A sheet surface poses a double chemical problem: its exposed nonpolar side chains invite burial, while any polar group covered along with them needs a partner to replace the water it loses. The site here, on a Zn-ribbon domain-containing OB-fold protein from Roseobacteraceae, combines such strands with polar loops, and the binder is a 78-residue miniprotein. All structures and binding outcomes described are computed, and none comes from an assay.

Target sequence: MKRQVNLDYTLGAGWLTPWLDGLRDGKAVASTCTACDTAHFPPLRACPTCRQNTDGWRTLNGTAKVLFRTNGTDGDIAMVQFDGATNACITRADTLPEGTTRCALTTSTDDPPTPTLKAEPTP

Starting binder sequence: SNHNYGGFFISRKSLREFIREMAKNPPEFMREMRKAGVSDEKFIEFLQQIKDHLDEEEEEEIELLQDIMEDVRKAMNQ

At the outset, binder Phe9 pairs its backbone with target Ile90, and three binder helices cover the neighboring surface. Each variant is made from the best design so far, the incumbent, and compared with it.

With E17K and A36Y, predicted binding is much weaker. No reliable pose emerges. In the incumbent, binder Glu17 on helix 1 hydrogen-bonds to target Thr73, including its backbone, and the backbone of binder Ala36 bonds to target Lys65. Lysine cannot accept hydrogen bonds as glutamate does, and tyrosine adds considerable bulk, so either could be responsible.

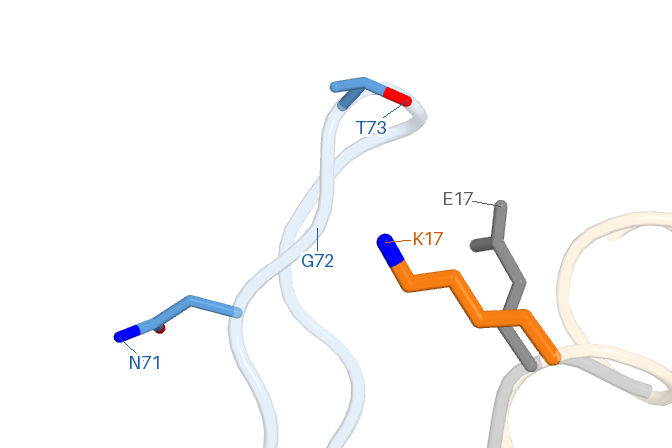
Binder E17K beside target Asn71, Gly72 and Thr73, with the old side chain gray, the new one orange and target residues blue. Each close-up shows one of several predicted models, with close polar atoms joined by dashes; the discussion ignores those that don't recur across predictions.

Combining K13W, E17P, A36S and K42H is expected to reduce affinity sharply. The complex is again too uncertain to read. Tryptophan cannot reproduce binder Lys13's salt bridge to target Asp74, and proline removes the Glu17 carboxylate while probably straining helix 1. Binder Lys42's bond to the target Thr86 backbone is also at risk.

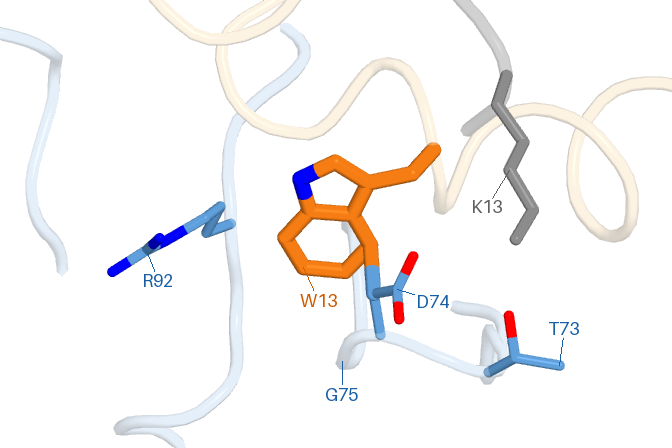
Binder K13W near target Thr73, Asp74 and Arg92.

F9I with F46Y leaves predicted affinity about the same. The incumbent stays. Binder Ile9, in the loop before helix 1, keeps the backbone bond to target Ile90 and still touches Trp19, Pro42 and Pro115. On helix 3, binder Tyr46 retains the phenylalanine's packing against target Leu67, Met79 and Ala88 and adds a hydrogen bond to Gln81. Position 9 apparently does not require a ring.

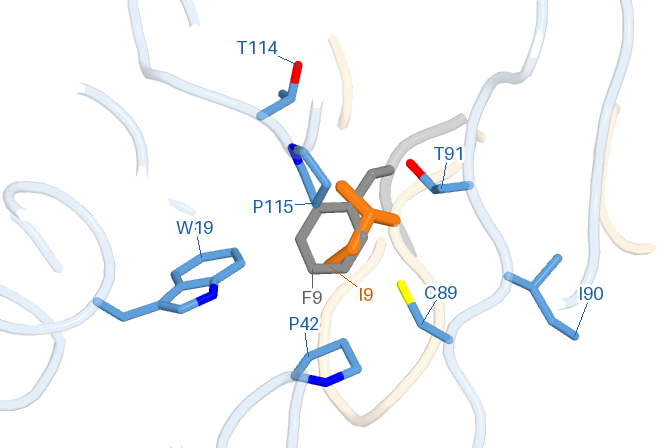
Binder F9I among target Trp19, Pro42, Ile90 and Pro115.

Under K13N, E17S, F29Y and K42L, the modelled interface deteriorates severely. With no dependable pose, the explanation rests on the old contacts. Short, neutral side chains at binder positions 13 and 17 may fail to reach target Thr73 and Asp74. The variant also adds a hydroxyl to the ring that met target Phe68 and removes the amine that bonded to Thr86.

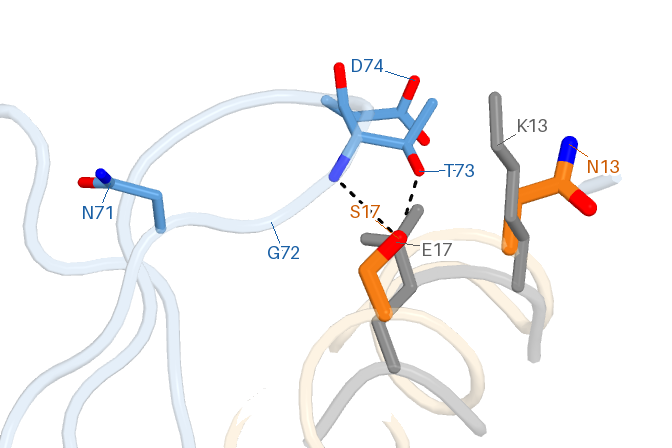
Binder E17S and K13N beside target Gly72, Thr73 and Asp74.

With G7T and E21N, predicted affinity increases. Glycine at position 7, in the binder's short strand, merely grazed target Pro42; threonine there makes a backbone hydrogen bond with Ile90, perhaps because a beta-branched residue favors an extended chain. On helix 1, binder Glu21 lay against target Phe68 and Thr70, whereas Asn21, whose amide can both donate and accept, bonds to Thr70 and the Asn71 backbone. Both mutations enter the incumbent.

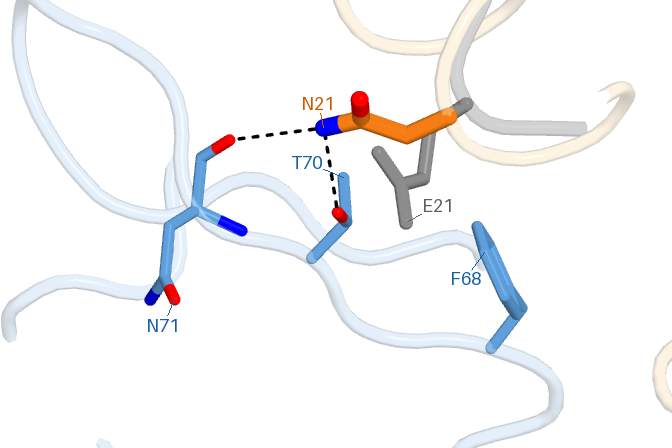
Binder E21N with target Phe68, Thr70 and Asn71.

Predicted binding is far weaker with F8W, R16H, E17R and A36L. Binder Arg17 touches target Gly72 but lacks glutamate's bonds to Thr73, and the Lys13 bond to Thr73 and Phe9 backbone bond to Ile90 disappear too. Binder Trp8 still meets target Ile90, Leu36 adds packing on Leu67, and position 16 stays off the interface. The extra nonpolar bulk seems a poor exchange for those hydrogen bonds.

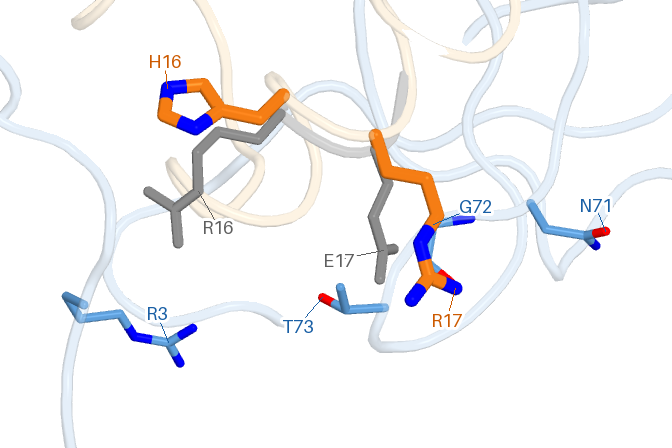
Binder E17R and R16H near target Asn71, Gly72 and Thr73.

H3I, Y5H, E32I and V38H together are expected to reduce affinity greatly. The binder shifts, and its residue 5 trades target Arg45 for Leu11, while residue 3 remains unengaged. Binder Ile32 now rests on target Leu67 and His38 bonds to Gln81, but binder Met33 loses Leu67 and Phe18 loses Thr70. The local gains may come at the cost of seating the helices less well.

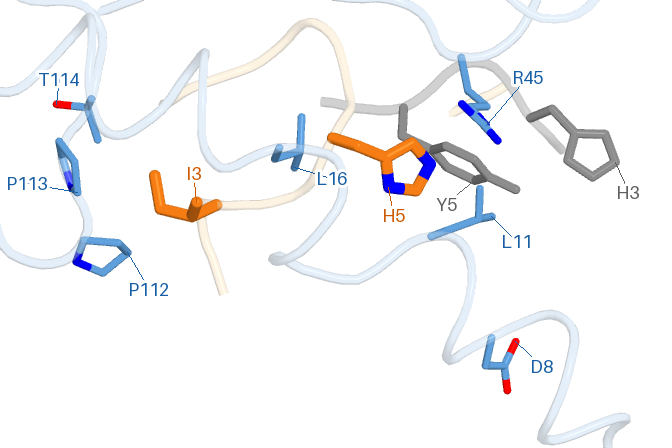
Binder Y5H and H3I with target Leu11, Leu16 and Arg45.

The modelled interface improves with Y5N, G6V, F9L and S14Q. In an adjusted pose, binder Asn5 leaves the tyrosine's contact with target Arg45, and both it and Thr7 form backbone bonds with target Ala88. Binder Val6 packs against target Met79 and Ile90, which glycine did not reach. Binder Leu9 gives up target Trp19 but keeps Cys89, Pro115 and the Ile90 bond, while Gln14 stays on Ile77. Longer strand pairing is a plausible cause, though no single mutation can be credited. All four are carried forward.

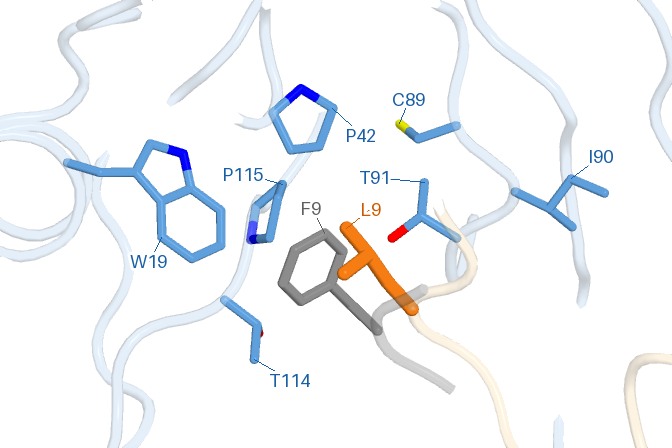
Binder F9L among target Trp19, Cys89, Ile90, Thr91 and Pro115.

With F8Y, F18D, N21T and M33W, predicted affinity decreases steeply. The binder has no trustworthy placement. The likeliest culprit is the aspartate: binder Phe18 covers target Phe68, Ile77, Ala78, Met79 and Ile90, a nonpolar patch where burying a carboxylate should be costly. The Asn21 amide is also gone, and the side chains facing target Ile90 and Leu67 from positions 8 and 33 are enlarged.

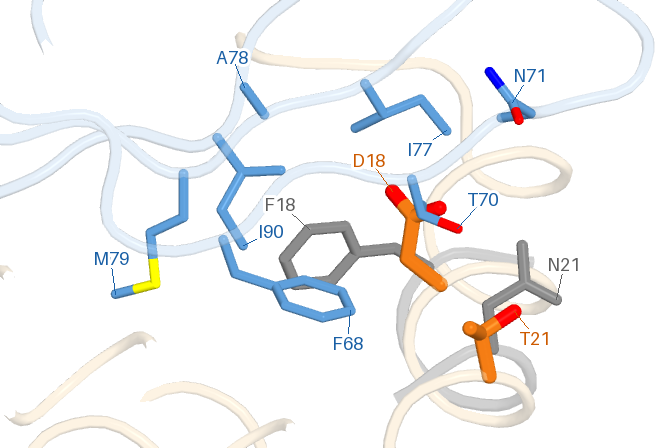
Binder F18D and N21T, laid onto the earlier design's pose, with target Phe68, Thr70, Ile77, Met79 and Ile90.

F8E paired with F46A makes predicted binding weaker. Binder Glu8 abandons the phenylalanine's contact with target Ile90, and Ala46 scarcely reaches Leu67, Met79 and Ala88. The pose moves, costing binder Val6 its packing and Asn5 its bond to Ala88. Removing both rings probably leaves the nonpolar face poorly covered.

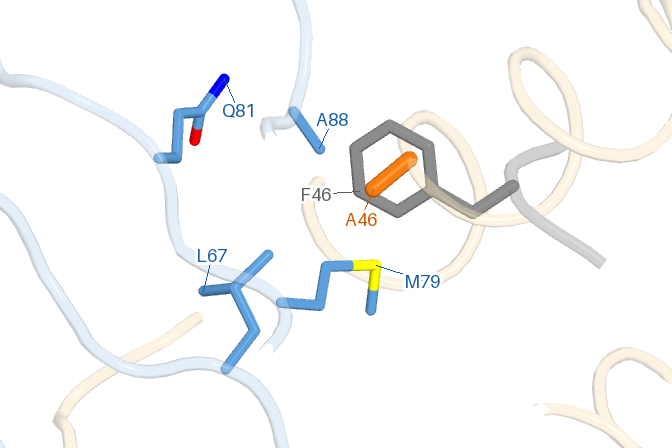
Binder F46A facing target Leu67, Met79 and Ala88.

The modelled interface deteriorates markedly with M33W and V38M. Binder residue 33, on helix 2, moves from target Leu67 to Met79, while Met38 in the following loop remains on Leu67. Binder Phe46 loses target Met79 and Ala88 and meets Ile90 instead, and Phe18 loses Ile77. The larger side chains appear to crowd an already occupied surface.

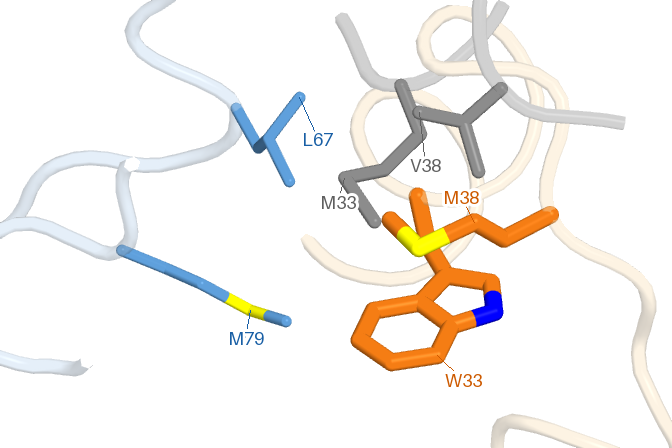
Binder M33W and V38M against target Leu67 and Met79.

Introducing N4T, V6W, L9M and F46I is expected to reduce affinity. Binder Trp6 exchanges target Met79 for Cys89, Met9 lacks the backbone bond to Ile90, and Ile46 retains only Ala88; residue 4 contributes little either way. As the binder shifts, its Asn5 and Thr7 also let go of target Ala88. An indole may be too large for this position in the paired strand.

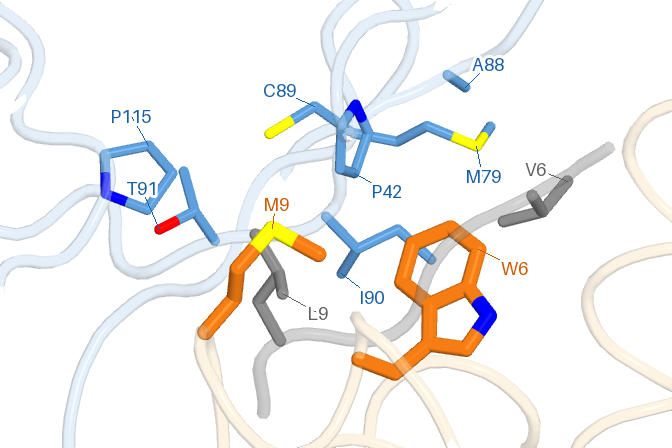
Binder L9M and V6W with target Pro42, Met79, Cys89 and Ile90.

Predicted binding is stronger with I10V and F43M. Binder Val10 keeps the isoleucine's contacts with target Ile90 and Thr91 but no longer reaches Ile77, and residue 43 on helix 3 has no persistent target contact before or after. The contacts do not explain the gain. This variant becomes the incumbent.

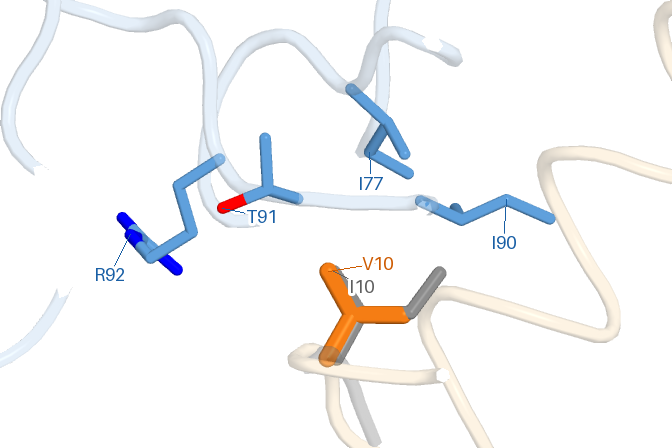
Binder I10V near target Ile77, Ile90 and Thr91.

With S1T, V6R, E17I and F46M, predicted affinity decreases. Binder Arg6 leaves the Met79 and Ile90 surface of the target that valine covered, and Ile17 cannot make glutamate's bonds to Thr73. The pose shifts and the backbone bonds to target Ala88 vanish. Binder Met46 adds contacts with target Leu67 and Gln81, apparently too little to compensate, while Thr1 is unengaged.

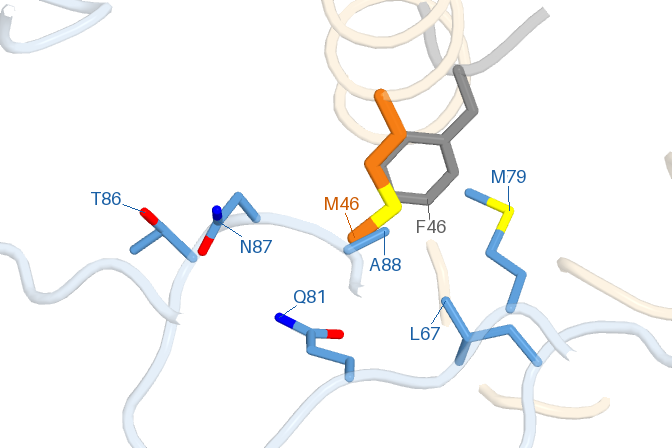
Binder F46M with target Leu67, Met79, Gln81 and Ala88.

N5Y, T7L, L9F and N21E cause the modelled interface to deteriorate. Binder Phe9 touches more than leucine did, including target Gln4 and Trp19. But in the altered pose, binder Tyr5 and Leu7 lose their backbone bonds to the target strand, and Glu21 lacks asparagine's bonds to Thr70 and Asn71. Broader contact seems not to make up for lost pairing.

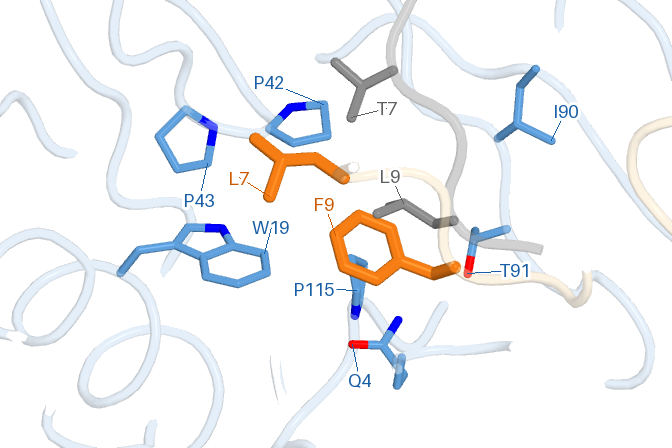
Binder L9F and T7L among target Gln4, Trp19, Pro42, Ile90 and Pro115.

For L9Q, E32F, K42L and F46Q, predicted binding is much weaker. Binder Gln9 keeps the Ile90 backbone bond but loses target Pro42 and Cys89. Binder Gln46 bonds to the target backbone at Thr86 and Ala88 but uncovers Met79. Binder Phe32 adds target Leu67, and Leu42 remains marginal. The binder moves and its Asn5 unpairs from Ala88. Amides probably suit these nonpolar sites poorly.

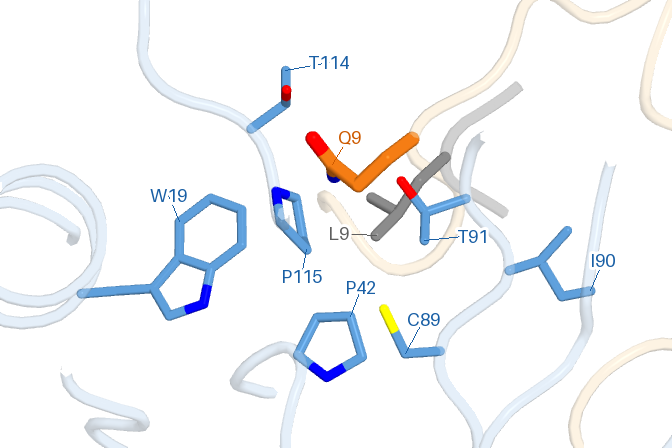
Binder L9Q among target Trp19, Pro42, Cys89, Thr91 and Pro115.

N2F together with N21W is expected to reduce affinity. Binder Trp21 still touches target Thr70 and bonds to the Asn71 backbone, but loses the hydrogen bond to Thr70. Binder Phe2 finds no partner where asparagine brushed target Pro48 and Thr49. Nearby, binder His3 loses packing on target Arg51, Asn5 loses Ala88 and Val6 loses Met79, suggesting a loosened N-terminal segment.

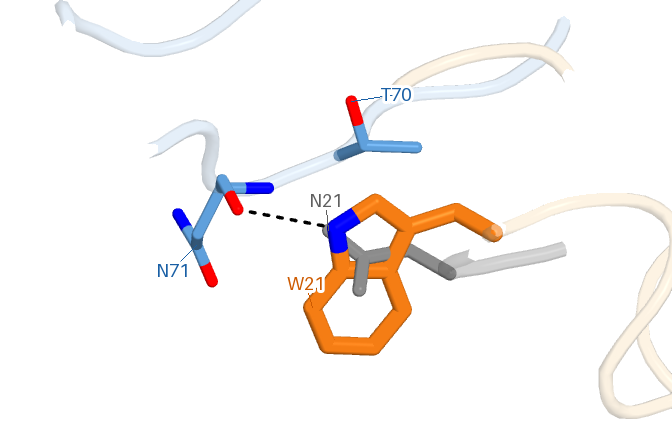
Binder N21W beside target Thr70 and Asn71.

The best design overall is therefore the incumbent carrying Y5N, G6V, G7T, F9L, I10V, S14Q, E21N and F43M. Its predicted binding is far stronger than that of the start, and its interface is modelled with confidence.

Final binder sequence: SNHNNVTFLVSRKQLREFIRNMAKNPPEFMREMRKAGVSDEKMIEFLQQIKDHLDEEEEEEIELLQDIMEDVRKAMNQ

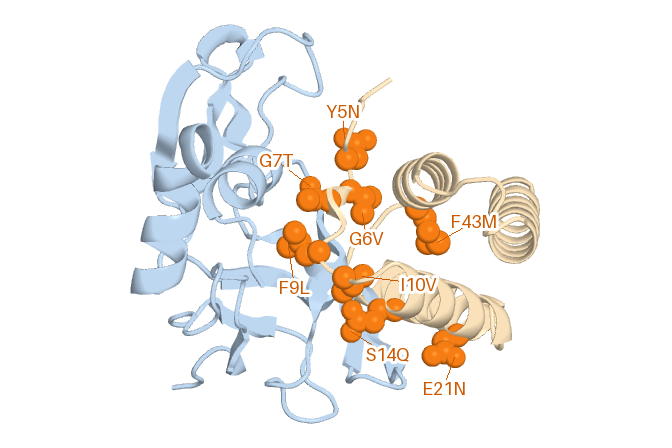
The final complex, with the target pale blue, the binder pale orange and side chains that differ from the start as orange spheres.

The predictions favor a binder that pairs its backbone with target Ala88 and Ile90 through positions 5, 7 and 9, with binder His3 extending the attachment to target Pro48 and Arg51. The preferred set is asparagine at 5, valine at 6, threonine at 7 and leucine at 9, although other nonpolar residues can serve at 9. They also favor covering target Leu67, Phe68, Ile77, Met79 and Ile90 with nonpolar side chains: phenylalanines at binder positions 8 and 18, an aromatic ring at 46, and moderately sized residues at 10, 33 and 38.

Along the target's polar stretch from Thr70 to Asp74, the favored binder partners are Asn21, Glu17 and Lys13, each supplying hydrogen bonds or complementary charge. The predictions argue against replacing Glu17, placing charges or amides on the nonpolar patches, and adding bulk that displaces the strand or neighboring rings. Because every variant combines mutations, these preferences are inferences from recurring patterns.